The target is a response regulatory domain-containing protein from an unclassified Halobacteriovorax, and the sequence may be just one domain of it.

Target: MKLDGTFDVRAKKLQDHNKTKIRSYQKRVVIVDDCPKMTNYLKPILESDYQLEVITFNDEYEAVDYITAYDVDLVIIDINLNDTNGMSVKRVIKSLSSADISYIFISQDVNYRSLVENSGDDFPAFIQKPVASAVLKKTVYNLLYRESYQNIV

Starting minibinder: MKKPPDKKSRHDALREFLKRLVKRFIDKYAKEGPNGEVVRFLEELFERVMEEIDREEEAEEKNQ

Backbone model:
């Protein structure tokens, strides 16, 4: 098994997606923002009102590593990260994972709303900063607790 | 902004992120021991995603 250290990472990604832990009824939410004040603000908002497991990252590379290794239901990500664009992060995750993950993008720049909402068939949400607690909660609820947004037909 | 980011600019940003991501993963996992299988897996994955990006860009240019 020691010779398989890196192989364990690959095997862990496959097994963790399939059977590794009994989750309670919680959904898993990842928050990605390079500003710790923002992740510290957003995390308790979601933990207080929902049965959510919330994990935060200030480093988008560590976030991708986590998201591709574990079952994640929702990613909340700032568009303006120091080293990258949050939309590039989403695009790479979609190439690396077949999981059905919902996305919320956050930005001060409202001009990104149209670009985000037209970025694919998965209908990601957009929230303009400053992030109001009620807006965040409503958006998260709509993405996590409605049946597939395509099932109405 | 004066104009929305065009599709070529977004593809270039995506390629740069992917390059940095692959470097970070190789650096992280290779430092835990010489694991050619993980490095090879990451390199193959990088090439596949880069080819996807190239095809998307090429298809968009034909539609212009």
């Amino acid at each position: 098994m020691k010779l398989d250290g890196t192989f364990d990472v690959r095997a862990k990604k496959l097994q963790d997606h399939n059977k590794t832990k009994i989750r309670s009824y919680q959904k898993r939410v990842v928050i990605v923002d390079d500003c710790p004040k923002m992740t510290n603000y957003l995390k308790p908002i979601l933990e207080s009102d929902y049965q959510l497991e919330v994990i935060t990252f200030n480093d988008e590379y560590e976030a991708v590593d986590y998201i591709t290794a574990y079952d994640v239901d929702l990613v909340i990500i700032d568009i303006n990260l120091n080293d990258t664009n949050g939309m590039s992060v989403k695009r790479v995750i979609k190439s690396l994972s077949s999981a059905d993950i919902s996305y919320i993008f956050i930005s001060q720049d409202v001009n990104y709303r149209s670009l985000v909402e037209n970025s694919g068939d998965d209908f990601p949400a957009f929230i303009q900063k400053p992030v109001a607690s009620a807006v965040l909660k409503k958006t998260v609820y709509n993405l996590l607790y409605r049946e597939s947004y395509q099932n109405i037909v | 902004m004066k104009k929305p980011p065009d599709k070529k600019s977004r593809h270039d940003a995506l390629r740069e992120f992917l390059k940095r991501l692959v470097k970070r993963f190789i650096d992280k996992y290779a430092k835990e021991g010489p694991n050619g299988e993980v490095v090879r897996f990451l390199e193959e994955l990088f090439e596949r995603v880069m080819e996807e990006i190239d095809r998307e860009e090429e298809a968009e240019e034909k539609n212009q």

All structures and binding effects here are computed, and only experiments could confirm them.

## Step 1: Y29M

Q: Y29, in the binder's first helix, hydrogen-bonds to target D65. Does Y29M disrupt the binder's association with the target?

A: Yes, association is predicted to be severely disrupted, and the variant cannot be placed reliably on the target. Methionine lacks tyrosine's ring and hydroxyl, so losing the bond to D65 is a likely cause. The starting design remains the parent, meaning the best design so far.

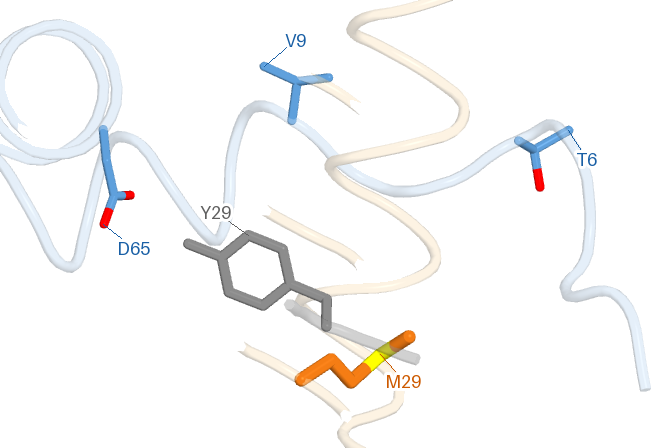
Binder mutation Y29M near target T6, V9 and D65, with the old side chain gray, the new one orange and target residues blue. The close-ups each come from a single predicted structure, whose polar contacts are dashed; some don't hold up in repeat predictions, and the text doesn't count them.

## Step 2: A13M and L14S

Q: In binder helix 1, A13 grazes target S88, while L14 rests against target S88 and R91. Do A13M and L14S make this a weaker binder?

A: No, a much stronger one is predicted. S14 hydrogen-bonds to S88, including through backbone, and M13 brushes target T84, N85 and S88. Binder Y29 also settles against target D65. A small polar residue may suit S88 better than leucine does, though neither mutation is tested alone. Both enter the parent.

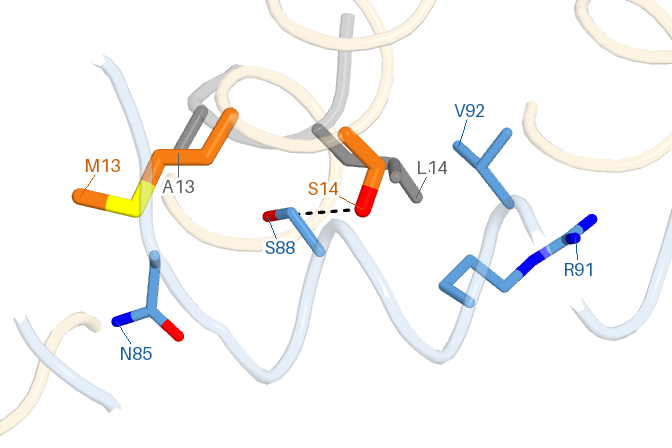
Binder mutations L14S and A13M with target N85, S88, R91 and V92.

## Step 3: P4F and I53E

Q: Binder P4, in the opening loop, lies against target N111 and Y112, and I53 in helix 2 just reaches target R91. Would swapping the parent for the P4F/I53E variant improve our hit?

A: No, it is a large predicted setback, with no dependable binding arrangement. Glutamate might seem a natural partner for R91, but there are no reliable contacts to show which mutation is responsible. The parent stays.

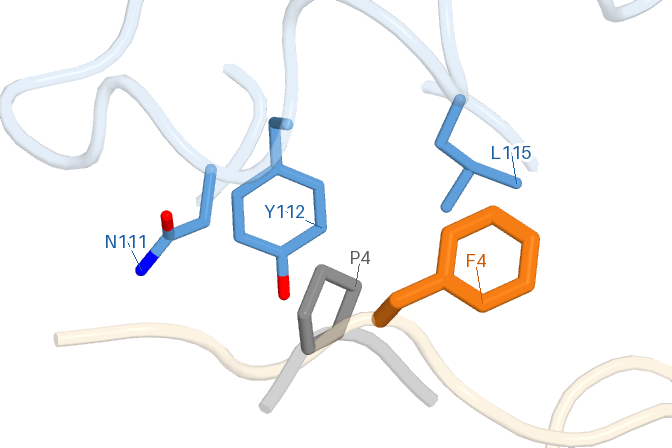
P4F, laid onto the parent's pose, with target N111, Y112 and L115.

## Step 4: R24M and E32A

Q: In binder helix 1, R24 forms salt bridges with target D59 and E62 and leans on target Y61, whereas E32 has no lasting partner. Do R24M and E32A improve binding, or are they a liability?

A: Together they are a serious predicted liability, leaving the binder's placement uncertain. R24M is the likelier culprit, since methionine cannot pair with the target's acidic residues, but its effect is not isolated. Both are dropped.

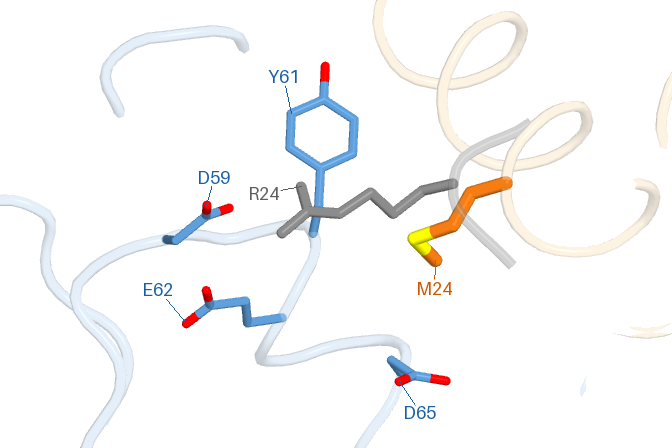
Binder mutation R24M with target D59, Y61, E62 and D65.

## Step 5: F17E and E56V

Q: Binder F17, in helix 1, nestles among target E60, Y61, V64, T84, S88, V89 and V92. Binder E56, in helix 2, forms a salt bridge with target R91. Do F17E and E56V disrupt association?

A: Yes, severe disruption is predicted, and no trustworthy complex emerges. F17E puts a negative charge into a largely nonpolar pocket beside E60, while E56V removes a charge pair. Either could account for the loss, and neither is kept.

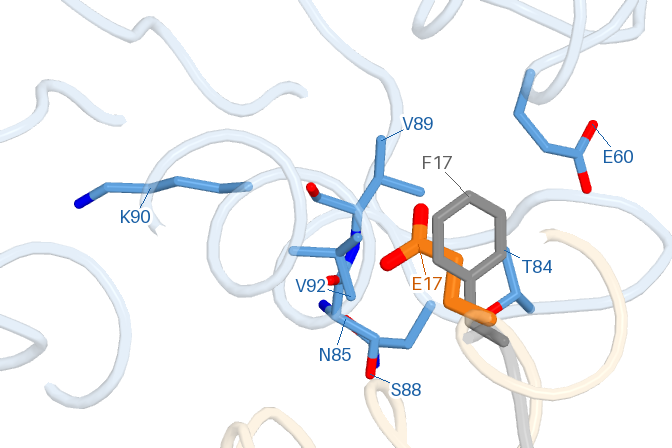
F17E, laid onto the parent's pose, with target E60, T84, N85, S88, V89, K90 and V92.

## Step 6: F17Y and R24M

Q: Binder F17 fills the pocket around target V64, V89 and V92, and binder R24 pairs with target D59 and E62. Do F17Y and R24M make this a weaker binder?

A: Yes, it is predicted to be far weaker, with no well-defined position on the target. Tyrosine's hydroxyl may be hard to bury here, but R24M also featured in the step 4 setback, so tyrosine cannot be judged separately. The parent is unchanged.

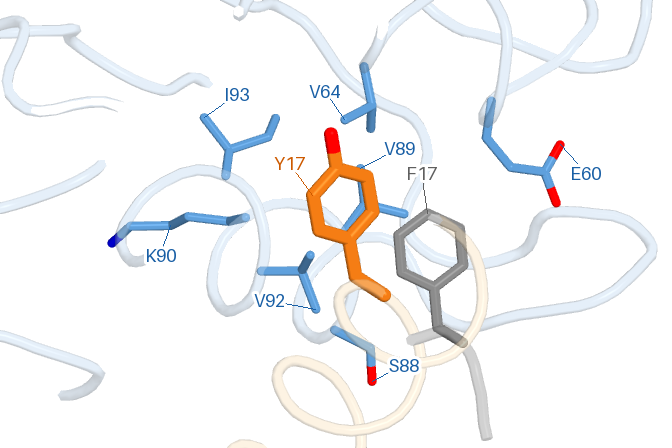
F17Y, laid onto the parent's pose, with target E60, V64, S88, V89, V92 and neighbors.

## Step 7: L18K

Q: L18, in binder helix 1, sits against target V92. Would swapping the parent for the L18K variant improve our hit?

A: No, the prediction is a major setback, and the binder finds no convincing fit. Lysine probably pays a price for bringing its charge against a nonpolar valine, on a target helix that already carries R91. L18 stays.

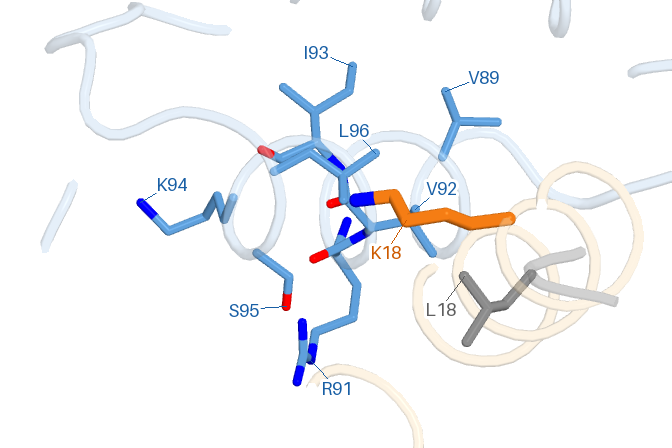
L18K, laid onto the parent's pose, with target residues V89 through L96.

## Step 8: L21I and L45K

Q: Binder L21, in helix 1, contacts target Y61 and V64, and L45, in helix 2, contacts target L96. Do L21I and L45K improve binding, or are they a liability?

A: They are a large predicted liability. I21 keeps leucine's partners and adds target V92, while K45 trades the L96 contact for a hydrogen bond to the backbone of target S95. The binder shifts, and its P4 and P5 leave target N111 and Y112. New contacts elsewhere apparently do not make up for this, and both mutations are discarded.

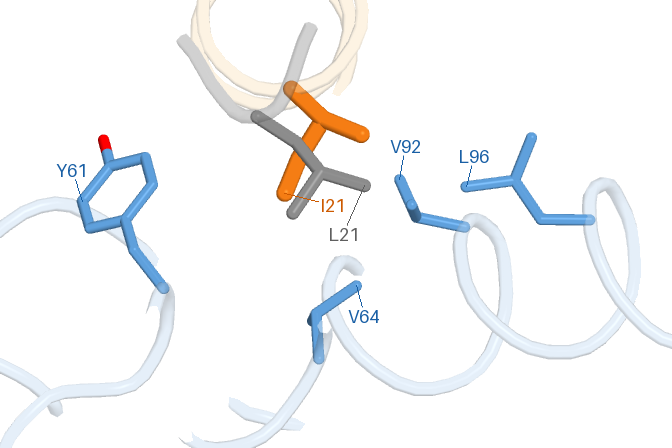
Binder mutation L21I with target Y61, V64, V92 and L96.

## Step 9: E32I

Q: E32, in binder helix 1, makes no consistent contact with the target. Does E32I disrupt association?

A: No, predicted association is essentially unaffected. I32 only skims target K13, and binder Y29 loses its packing against target D65. Position 32 seems too peripheral for a nonpolar side chain to add much. The parent keeps E32.

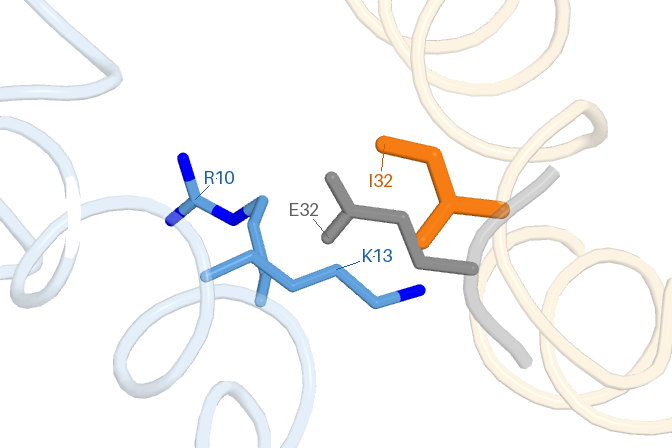
Binder mutation E32I with target R10 and K13.

## Step 10: F25Y and V49S

Q: Binder F25, in helix 1, lies against target D65, and V49, in helix 2, against target S95. Do F25Y and V49S make this a weaker binder?

A: Yes, much weaker binding is predicted, and the complex is too uncertain to read. Both mutations put hydroxyls on nonpolar side chains' sites, which may be costly if those groups are buried without partners. Neither is carried forward.

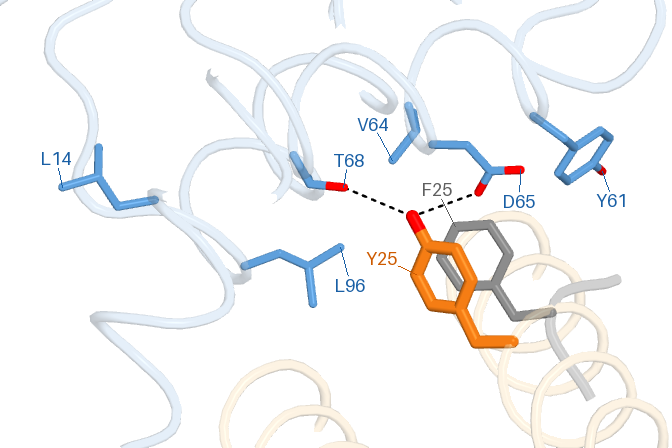
Binder mutation F25Y with target L14, Y61, V64, D65, T68 and L96.

## Step 11: I53W

Q: I53, in binder helix 2, makes only glancing contact with target R91. Would swapping the parent for the I53W variant improve our hit?

A: Yes, it is a predicted improvement. W53 spreads over target R91 and V92 and hydrogen-bonds to target S95. Binder F41 also meets target F7. The broad indole ring, with its NH donor, seems to outweigh both the loss of binder E52's salt bridge to R91 and the approach of binder R15 to that like charge. W53 joins the parent.

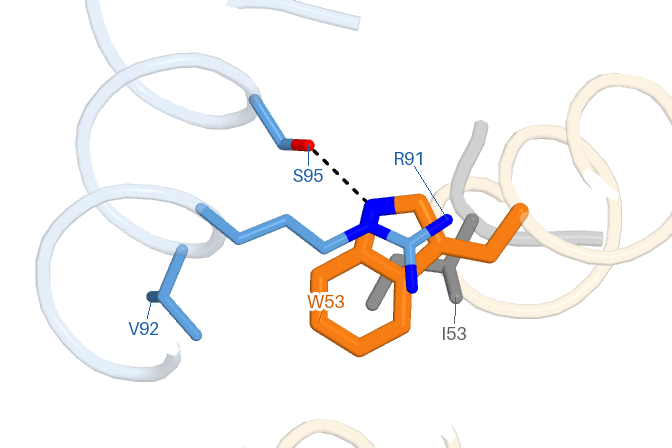
Binder mutation I53W with target R91, V92 and S95.

## Step 12: S14Y and F25V

Q: In binder helix 1, S14 hydrogen-bonds to target S88, and F25 covers target V64 and D65. Do S14Y and F25V improve binding, or are they a liability?

A: The pair is a heavy predicted liability, with no credible bound arrangement. Tyrosine may crowd the close approach to S88, and valine may leave a gap where the phenyl ring was. Their effects cannot be separated, and the parent stands.

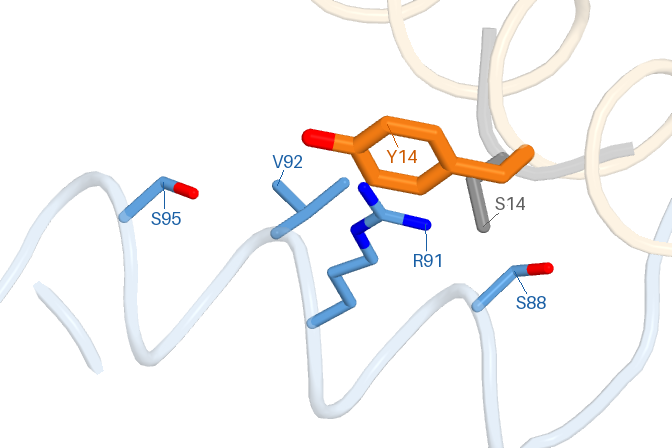
Binder mutation S14Y with target S88, R91, V92 and S95.

## Step 13: Y29M and W53F

Q: Binder Y29 now rests on target R10 and D65 and hydrogen-bonds to the latter. Binder W53 covers target R91 and V92 and hydrogen-bonds to target S95. Do Y29M and W53F disrupt association?

A: Yes, the predicted disruption is large. M29 merely brushes target T6, and F53 retains the packing but cannot bond to S95. Binder R24 and K28 also lose their salt bridges to target E62. Stripping polar anchors from both helices probably loosens the interface, and both mutations are dropped.

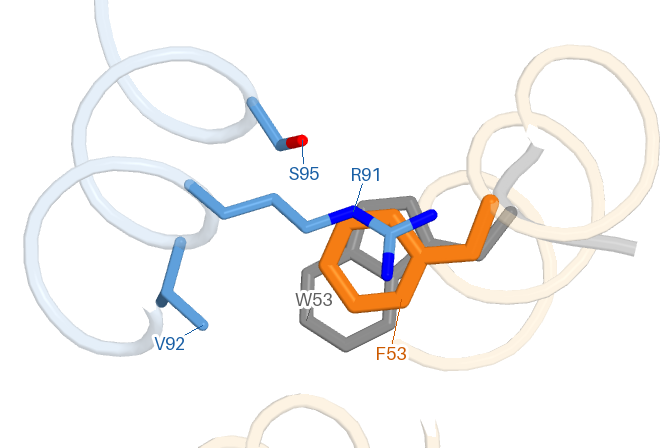
Binder mutation W53F with target R91, V92 and S95.

## Step 14: Y29M

Q: Binder Y29 contacts target R10 and D65. Does Y29M alone make the present parent a weaker binder?

A: Yes, weaker binding is predicted. M29 finds no stable partner, binder K28 loses target E62, and binder F41 loses target F7. As in step 1, tyrosine appears to secure this end of helix 1. The milder drop than in step 13 suggests that W53F carried its own cost there. Y29 stays.

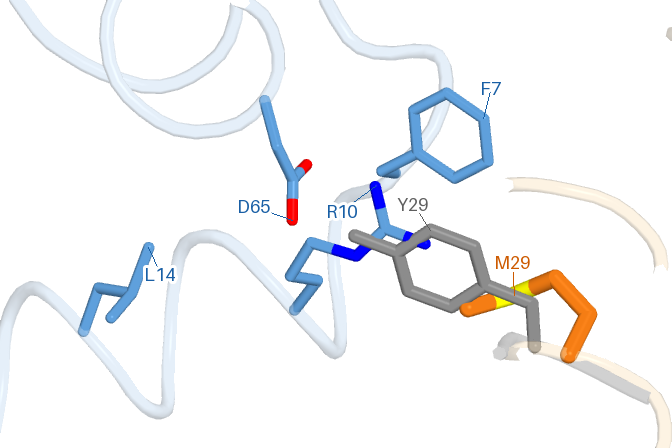
Binder mutation Y29M with target F7, R10, L14 and D65.

## Step 15: M13R

Q: M13, in binder helix 1, lies against N85 in a target loop. Would swapping the parent for the M13R variant improve our hit?

A: No, it is a large predicted setback. R13 only grazes target T84, N85 and S88, forming no salt bridge, while binder R24 and K28 lose target E62. An unpaired charge may be unwelcome here, although the local contacts do not explain the more distant losses. M13 is retained.

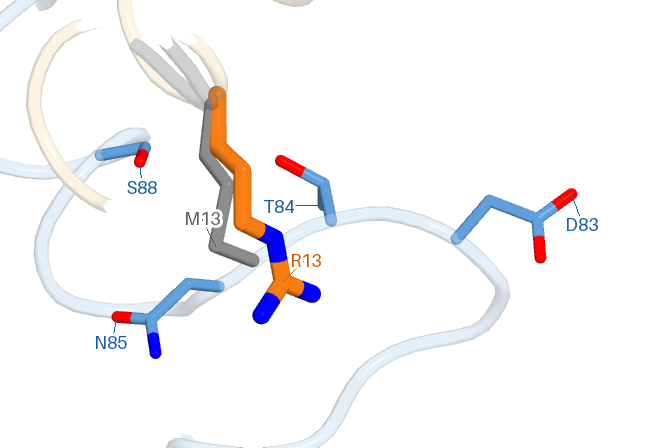
Binder mutation M13R with target D83, T84, N85 and S88.

## Step 16: F17W and L45V

Q: Binder F17 occupies the pocket lined by target Y61, V64, V89 and V92, and binder L45 touches target L3 and L96. Do F17W and L45V improve binding, or are they a liability?

A: They are a major predicted liability. W17 keeps the pocket contacts and adds target D83, while V45 touches target S95 and L96 but loses L3. The binder moves, with its S14 gaining hydrogen bonds to target T84 and N85 and its P4 and P5 leaving target N111 and Y112. A bulkier ring, a shorter side chain at 45, or both may force the shift. Neither is kept.

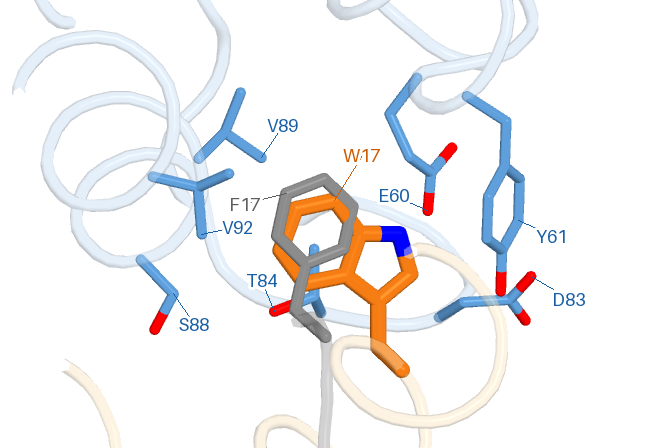
Binder mutation F17W with target E60, Y61, D83, T84, S88, V89 and V92.

## Step 17: P4I and R10Q

Q: Binder P4, in the opening loop, contacts target N111, Y112 and L115. Binder R10, in helix 1, also touches L115. Do P4I and R10Q disrupt association?

A: No, association is predicted to be promoted. I4 holds on to N111 and Y112, while Q10 hydrogen-bonds to target N85 and S88 and rests against target M87. Binder F17 regains contact with S88, and binder R15 no longer sits close to target R91. Glutamine's neutral amide plausibly suits this polar patch, but the credit belongs to the pair, and both are kept.

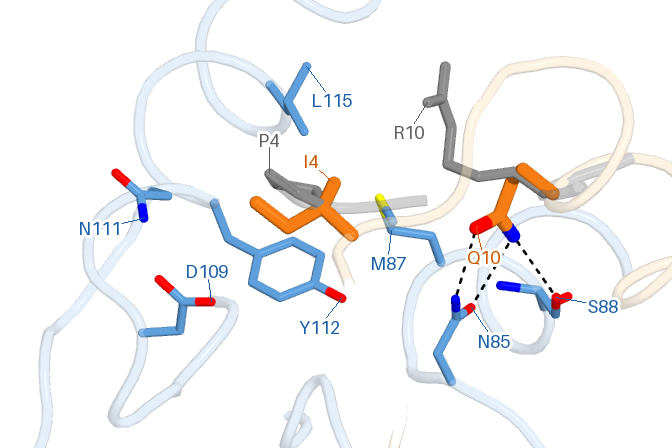
Binder mutations P4I and R10Q with target N85, M87, S88, D109, N111, Y112 and L115.

## What the target wants

The best design overall carries P4I, R10Q, A13M, L14S and I53W. It is predicted to bind far better than the starting design, with a confidently modelled interface.

Final minibinder: MKKIPDKKSQHDMSREFLKRLVKRFIDKYAKEGPNGEVVRFLEELFERVMEEWDREEEAEEKNQ

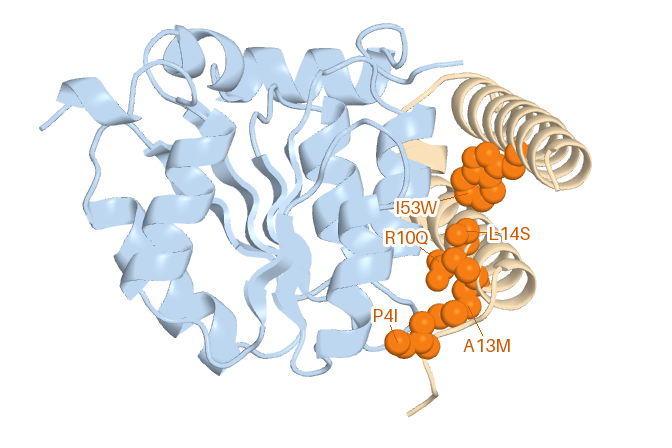
The whole final complex, with the target pale blue, the binder pale orange and the side chains that differ from the start as orange spheres.

The predictions favor a nonpolar core: binder F17 in the pocket around target Y61, V64, V89 and V92, supported by binder L18, L21, F25, L45 and V49. Only L18 was changed alone, so the evidence for the others comes from contacts and paired mutations.

Beside that core, they favor positive side chains at binder positions 24 and 28 facing the target's acidic D59, E62 and D65, and tyrosine at 29 to hydrogen-bond to D65. Around target N85 and S88, uncharged residues fare best: binder Q10, M13 and the small S14. Target R91, V92 and S95 suit a large ring that can donate a hydrogen bond, supplied by binder W53, with binder E56 and E57 pairing with R91. Binder I4 and P5 hold the opening loop against target Y112.

The predictions argue against lysine at binder position 18, arginine at 13 and methionine at 29. They also caution against changing the size or polarity of the core, and against accepting new contacts at the price of shifting the binder away from target N111 and Y112.